# Designing a minibinder against arsenate reductase

The target is an arsenate reductase from Flavobacteriales, a type of enzyme that converts arsenate to arsenite.

Target sequence, possibly one domain of the protein: MKFNHNIFLHNPRCRKSREAVEFLKFHNLNFETLLYMKDGLEINQLKEIIDKLNVNPIDLVRRQEKIWKENYISKKLSDNEIIDLLHKYSNLIKRPIFISNDKATIAIPPEEINKII

Starting design, a helical minibinder of 83 residues: GETIESVYDEYGLSPAEYAQDLIERAMEELRARGEPVTEESVSRVARRFAAEIAEEYGYPLSPAEEEELEEAVRRLLRIILSQ

Predicted starting complex, target first:
């Protein structure tokens, strides 16, 4: 799926993700929800997200997750290796992420969404 | 003794955050209703909230995830209530 519209990457088990969804609904924004923890993200989708966020792959990693701390924190990983880990372990992906056409943001606080719509 | 940080280190950020969120919501509801806040009552209400979220999004916890979440809730709640 190409990200050419309003898409919210939702983890409903995450309070910040639910707060961002409520913000979107309160402001009557149209968006598609993608349950990435259930359905996963493809490598090309991850590359597109990283490009729209305008960050390095390492900047998308939740470094406090146990799997990262125990296995990867001291390793020198290439960008592609980091993207492979984000693909394999969706819980490593920083959240919540909102996509609006060519831009994306981490919606903490939810008002960050206003900067890209 | 066991701390909130040590539980986060054991379960990782995602399961521990969810457990803590469910506990906080459950305690808030119980207090608003004038009901006792105990390990049993908080666990029961937290389980109900988890079920509601799973149903809303068609995204149920697996049996392994349920066991992990219930244990995280129990351990975090024990810490929280001991304060």
């Amino acid at each position: 799926m190409k990200f050419n519209h309003n898409i919210f990457l939702h983890n409903p088990r995450c309070r910040k993700s639910r707060e961002a969804v409520e913000f979107l609904k309160f402001h009557n924004l149209n968006f598609e929800t993608l349950l990435y923890m259930k359905d996963g993200l493809e490598i090309n989708q991850l590359k597109e997200i990283i490009d729209k966020l305008n960050v390095n792959p390492i900047d998308l990693v939740r470094r406090q997750e146990k799997i990262w701390k125990e296995n990867y924190i001291s390793k020198k990983l290439s960008d592609n290796e980091i993207i492979d880990l984000l693909h394999k372990y969706s819980n490593l992906i920083k959240r919540p992420i909102f996509i609006s056409n060519d831009k994306a943001t981490i919606a903490i606080p939810p008002e960050e969404i206003n900067k890209i719509i | 003794g066991e701390t909130i940080e040590s539980v986060y280190d054991e379960y990782g950020l995602s399961p521990a955050e969810y457990a803590q969120d469910l506990i906080e919501r459950a305690m808030e509801e119980l207090r608003a209703r004038g009901e006792p806040v105990t390990e049993e009552s908080v666990s029961r209400v937290a389980r109900r909230f988890a079920a509601e979220i799973a149903e809303e999004y068609g995204y149920p916890l697996s049996p392994a995830e349920e066991e992990e979440l219930e244990e995280a809730v129990r351990r975090l709640l024990r810490i929280i209530l001991s304060q």

The site spans target loops carrying H10, N11, P12, R13, L35, R62, Q64, E65 and R95, and helices carrying R15, R18, M37, K38, K66, K69 and N91. The binder meets it mainly with helix 2, the end of helix 3 and the loop that follows.

All structures and binding effects here are computed, not measured. Each variant is compared with the baseline, the best design up to that point.

## 1. I53R, P60T and E65D

With I53R, P60T and E65D, the design ranks far lower. In the baseline, binder I53 packs on target P12, binder P60 grazes target R13, and binder E65 forms a salt bridge with that arginine. The variant has no reliable pose, so its contacts cannot explain the drop. The starting design remains the baseline.

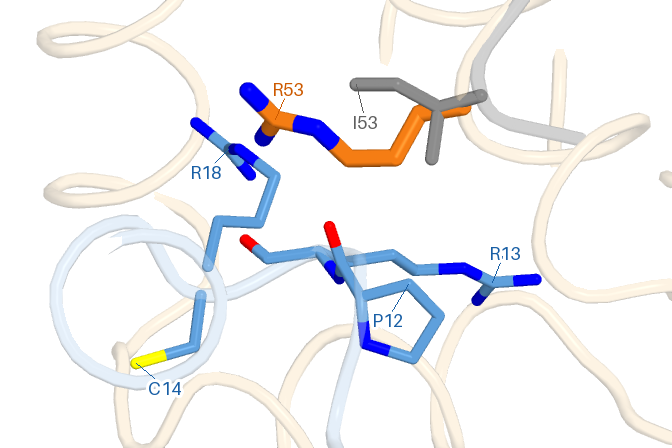
I53R, laid onto the earlier design's pose, near target P12, R13 and R18, with the old side chain gray, the new one orange and target residues blue. In every panel, a dashed line is a polar contact in that particular model; a bond that most other predictions lack is treated as absent in the text.

## 2. S14Q

S14Q leaves predicted binding about the same. The serine on helix 2 hydrogen-bonds to target E65 and R95, whereas glutamine rests against target N91. Binder D21 gains a salt bridge to target R15, so gains and losses may cancel. The edit is not kept.

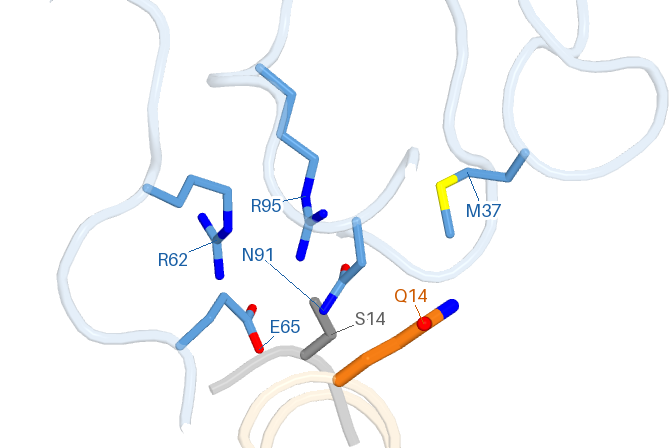
S14Q with target E65, N91 and R95.

## 3. E24P

E24P is predicted to impair binding. Helix 2 loses its salt bridge to target R15, and proline makes no lasting contact. More distant contacts also go, including the hydrogen bond from binder S14 to target R95, perhaps because proline distorts the helix. The baseline stands.

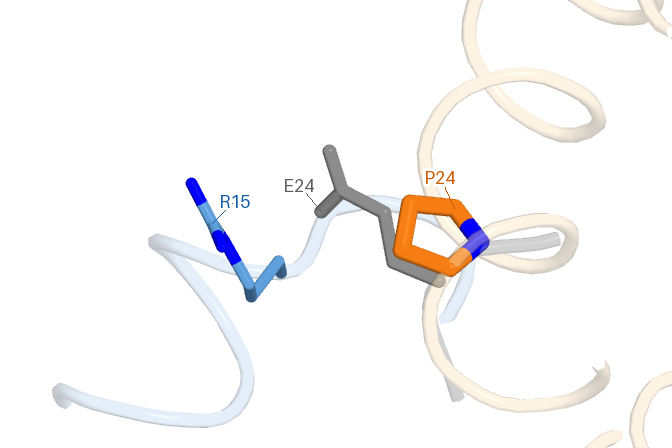
E24P beside target R15.

## 4. L13Y

L13Y is expected to make a stronger binder. Leucine, at the start of helix 2, packs on target R62, while tyrosine lies against target Q64 and E65. Its broad ring and polar tip plausibly suit this polar loop better. Binder I53 also picks up contact with target R18. This variant becomes the baseline.

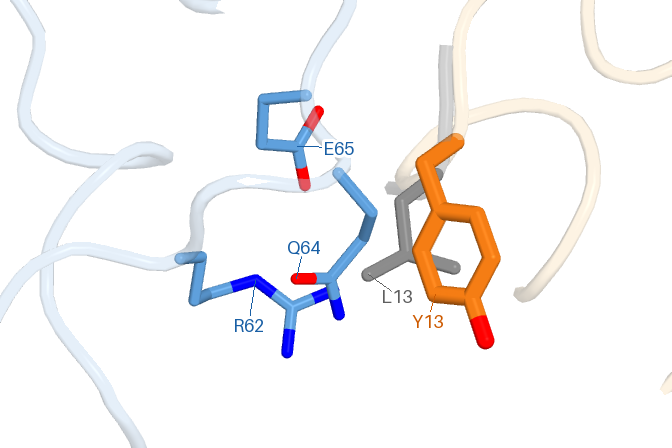
L13Y with target R62, Q64 and E65.

## 5. D21S, Y57E and G58L

The combination of D21S, Y57E and G58L ranks lower. Serine gives up the aspartate's salt bridge to target R18. At the end of helix 3, glutamate still touches target P12 but loses the tyrosine's hold on target H10 and L35. Leucine lacks the backbone hydrogen bond that glycine makes to target K38. Any of these losses could matter, and none of the edits is kept.

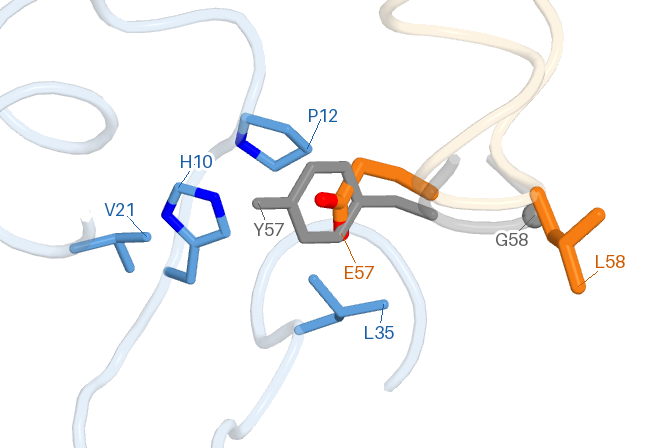
Y57E and G58L near target H10, P12 and L35.

## 6. L61W

A weaker binder is expected from L61W. Both side chains pack on target R13, but nearby binder Y59 loses its hydrogen bonds to target R13 and M37. The bulky indole may unsettle the binder loop they share. Leucine stays.

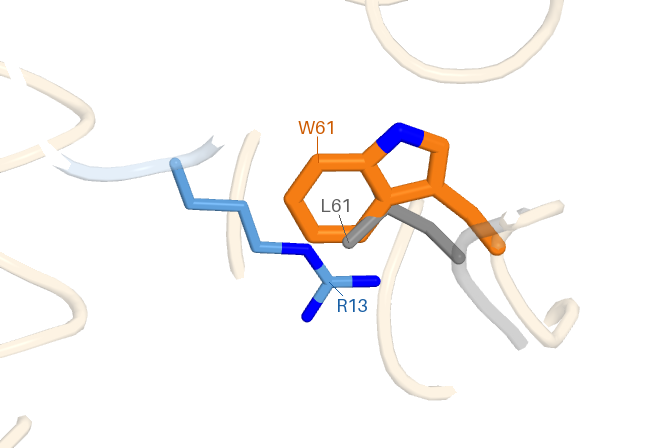
L61W against target R13.

## 7. E10R, S14E and Y59W

Together, E10R, S14E and Y59W are predicted to improve binding. Binder position 10 keeps its backbone hydrogen bond to target K66. Tryptophan, like tyrosine, packs on target P12, R13, M37 and K38, though it drops the hydrogen bond to the M37 backbone.

Contacts change most at binder position 14. Glutamate forms a salt bridge with target R95, hydrogen-bonds to target N11 and packs on target M37 and N91, despite lying near the like charge of target E65. Elsewhere, binder Y13 gains a backbone hydrogen bond to target E65, and the binder's own E65 loses its salt bridge to target R13. No edit can be credited alone, and all three enter the baseline.

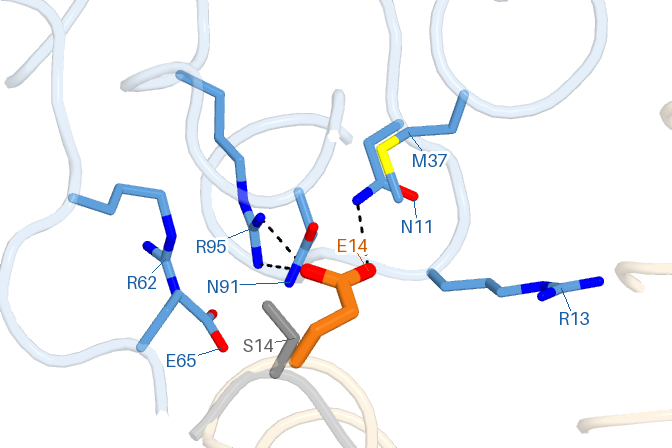
S14E among target N11, M37, E65, N91 and R95.

## 8. Y13L, E17D and E24R

Y13L, E17D and E24R together are predicted to impair binding. Leucine still packs on target Q64, but the backbone hydrogen bond to target E65 disappears. Aspartate, shorter than glutamate, makes neither of the salt bridges to target R62 and R95. Arginine replaces an acid paired with target R15 and hardly contacts it. Lost charge pairing is a likely contributor, and the baseline is unchanged.

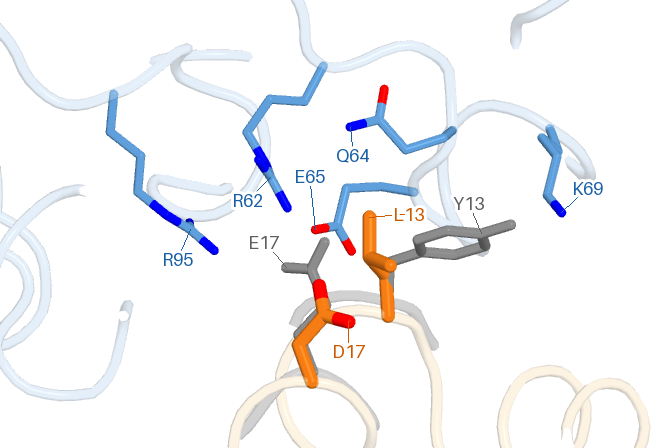
Y13L and E17D near target R62, Q64, E65 and R95.

## 9. Y13Q

Y13Q ranks lower. Glutamine packs on target Q64 and E65 without the backbone hydrogen bond, and neighboring binder E14 slips off target M37 and N91. The tyrosine ring may steady this end of helix 2 better than a flexible side chain does. Tyrosine is retained.

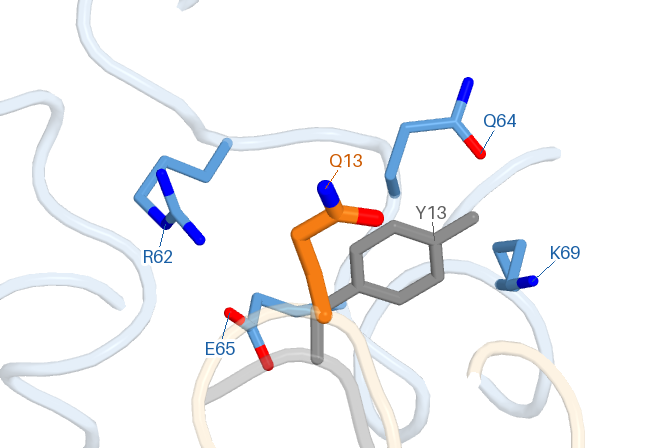
Y13Q beside target Q64 and E65.

## 10. G12D, Y13R and W59F

A much weaker binder is expected with G12D, Y13R and W59F. Arginine and phenylalanine largely preserve the contacts of the residues they replace. Aspartate, however, brings negative charge close to target E65 where glycine had only a glancing contact, and binder E14 leaves target M37 and N91. Repulsion may contribute, though it is not tested alone. The edits are dropped.

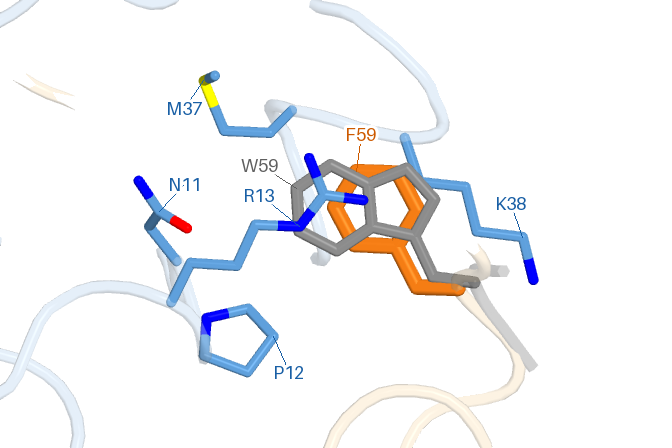
W59F with target P12, R13, M37 and K38.

## 11. R25E

R25E ranks about level with the baseline. On helix 2, it turns a like-charge encounter with target R18 into a salt bridge and adds packing on target R15. Meanwhile, binder R10 and Y13 lose their backbone hydrogen bonds to target K66 and E65, which may offset the gain. The baseline keeps arginine.

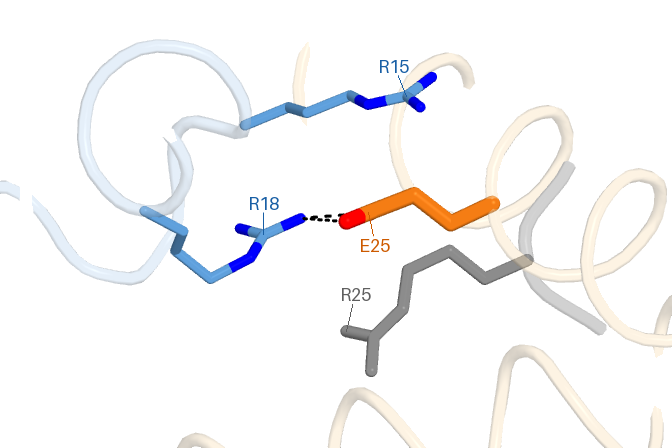
R25E facing target R15 and R18.

## 12. Y13F, E14D and D21E

Y13F, E14D and D21E are predicted to impair binding severely. The pose shifts, and phenylalanine leaves target Q64 and E65. Aspartate 14 of the binder loses the glutamate's favorable contacts but remains near the like charge of target E65. Binder E21 reaches target C14 and the R15 backbone but forms no salt bridge. These edits look conservative, yet the interface seems sensitive to at least one. None is kept.

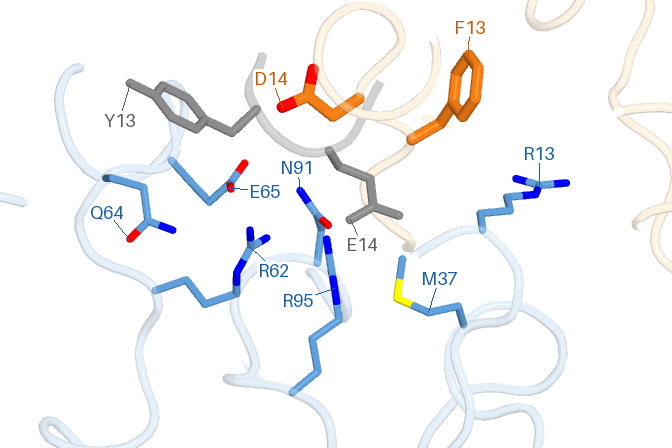
E14D and Y13F near target Q64, E65, N91 and R95.

## 13. I53Q

Predicted binding hardly changes with I53Q. Glutamine preserves helix 3's packing on target P12, hydrogen-bonds to its backbone and reaches target R13, while binder D21 stops packing on target R15. This position apparently tolerates a polar side chain of moderate size. The baseline stays as it is.

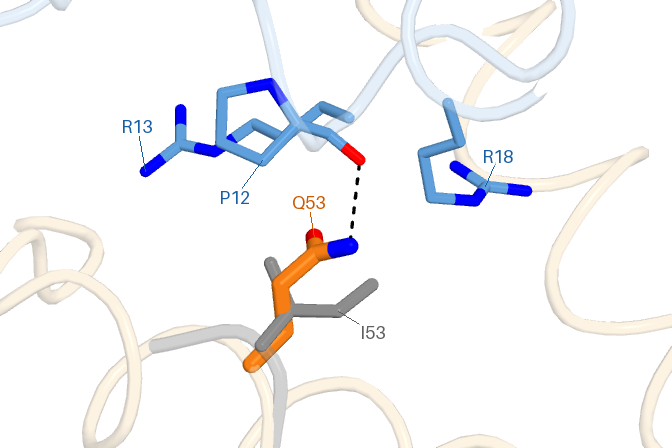
I53Q with target P12 and R13.

## 14. F49M, I53L and A72V

The variant carrying F49M, I53L and A72V ranks higher. Leucine extends the packing from target P12 to R13. Binder positions 49 and 72, on helices 3 and 4, make no steady target contact before or after, though they may affect the binder's internal packing. Glutamine also reaches target R13 without a predicted gain, so the contacts do not fully explain this result. All three edits are carried forward.

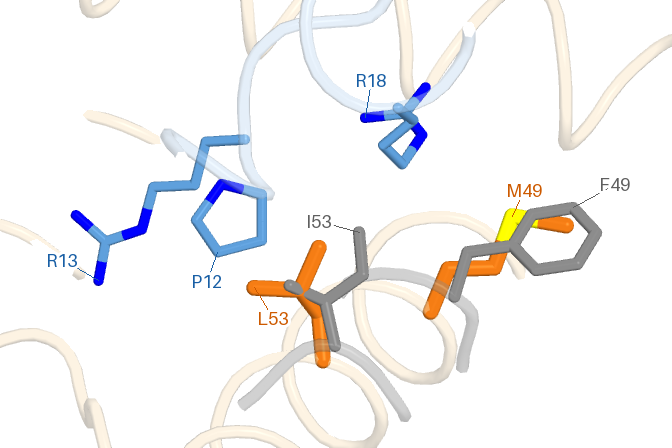
I53L and F49M, with target P12, R13 and R18.

## 15. E17V

E17V is expected to give a far weaker binder. Glutamate forms salt bridges with target R62 and R95, and the short, uncharged valine makes no stable contact. Binder E14 picks up target R62 but loses target M37. Since aspartate also misses these arginines, both charge and reach seem important. Glutamate stays.

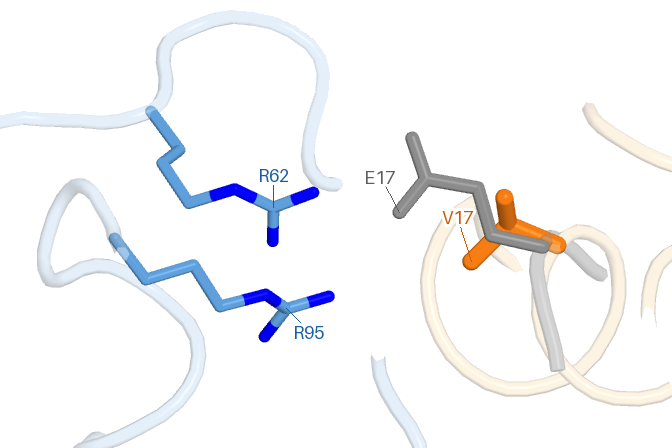
E17V near target R62 and R95.

## 16. R10Q

R10Q makes little difference to the ranking. This helix 1 position hydrogen-bonds to target K66 through its backbone, as it does with glutamate or arginine, which probably explains the tolerance. The edit is not adopted.

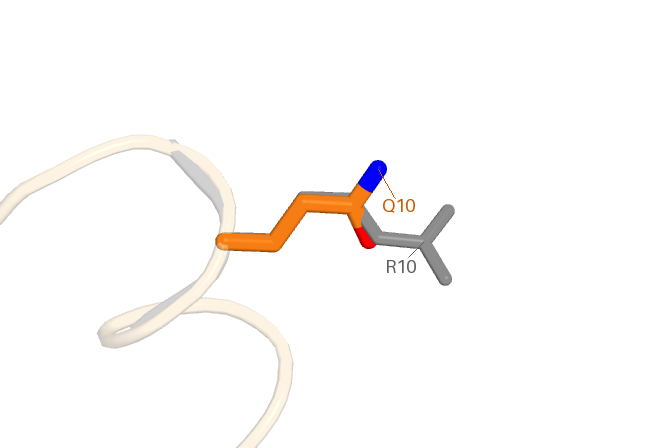
R10Q, with no target residue close enough to be drawn.

## 17. G12L, R25A and L53W

G12L, R25A and L53W together rank much lower. Leucine adds packing on target K66, and alanine removes the like charge near target R18. Tryptophan, though, packs on target R18 in place of P12 and R13. Binder Y57 loses target L35, and binder E14 loses target M37 and N91. Added bulk at either position 12 or 53 may unseat the binder. The baseline holds.

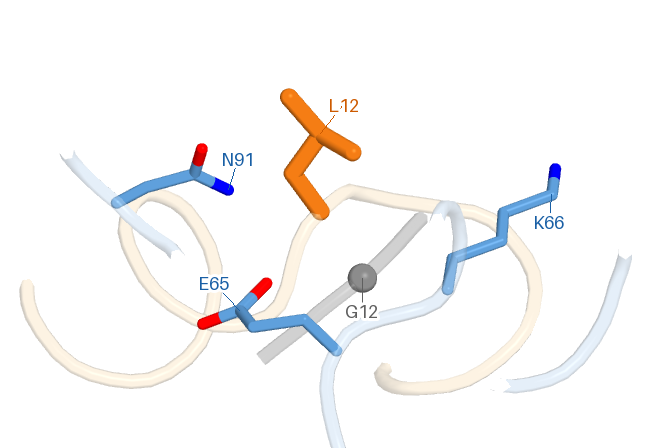
G12L near target E65, K66 and N91.

## 18. E14R

A large loss of binding is predicted for E14R. Arginine still packs on target N91, but it forfeits the salt bridge to target R95 and the hydrogen bond to target N11, and it approaches the like charge of target R13. Despite nearby target E65, this spot appears to prefer an acid to a base. Glutamate is retained.

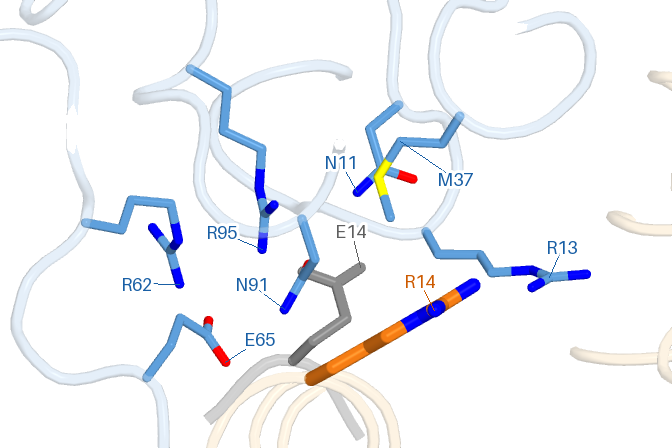
E14R among target N11, R13, E65, N91 and R95.

## 19. Y13E, L53I and W59G

With Y13E, L53I and W59G, the design is expected to be a much weaker binder. Glutamate keeps only the packing on target Q64, while isoleucine matches leucine's contacts. Glycine gives up all of tryptophan's packing on target P12, R13, M37 and K38, and binder Y57 loses its hydrogen bond to target H10. The missing ring at binder position 59 is a plausible cause, though not an isolated one. The edits are discarded.

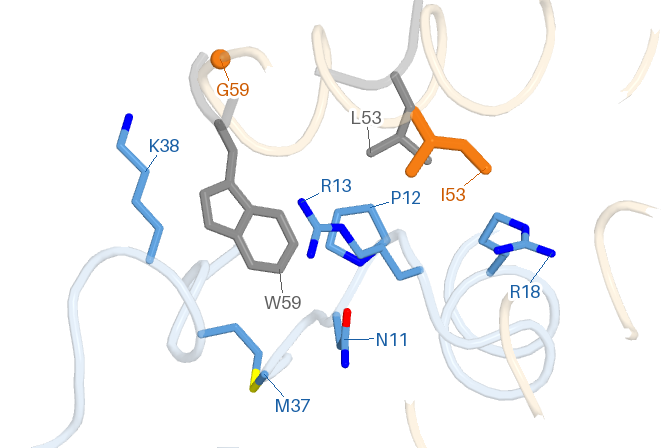
W59G and L53I near target P12, R13, M37 and K38.

## The final design

The best design is variant 14, which carries E10R, L13Y, S14E, F49M, I53L, Y59W and A72V. It ranks far higher than the start, and its interface is predicted with confidence.

Final sequence: GETIESVYDRYGYEPAEYAQDLIERAMEELRARGEPVTEESVSRVARRMAAELAEEYGWPLSPAEEEELEEVVRRLLRIILSQ

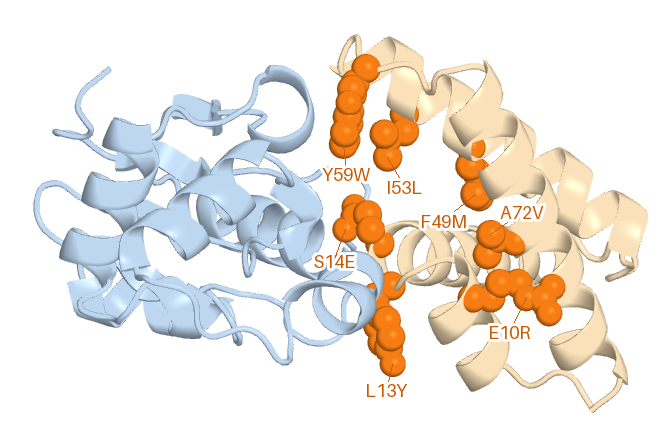
The final complex, with the target pale blue, the binder pale orange and side chains that differ from the start as orange spheres.

## What this target wants from a binder

The predictions favor acids along helix 2, facing the target's arginines. Binder E14 pairs with target R95, and binder E17 with target R62 and R95. Glutamate's length seems useful at both, since aspartate loses those salt bridges in variants with several edits. Binder D21 and E24 extend the pattern to target R18 and R15, although another acid at position 25 brings no net gain.

They also favor aromatic packing on either side. Tyrosine at binder position 13, against target Q64, ranks above leucine and glutamine. Binder Y57 covers target H10, P12 and L35, and binder W59 covers target P12, R13, M37 and K38. Medium-sized side chains suit binder positions 53 and 61, while position 10 works through its backbone and is tolerant.

The predictions argue against a base at binder position 14, valine at 17, proline at 24 and tryptophan at 61. Replacing the binder's glycines at 12 and 58, putting a very large residue at 53 or removing the rings at 57 and 59 also looks risky, though those changes appear only alongside other edits.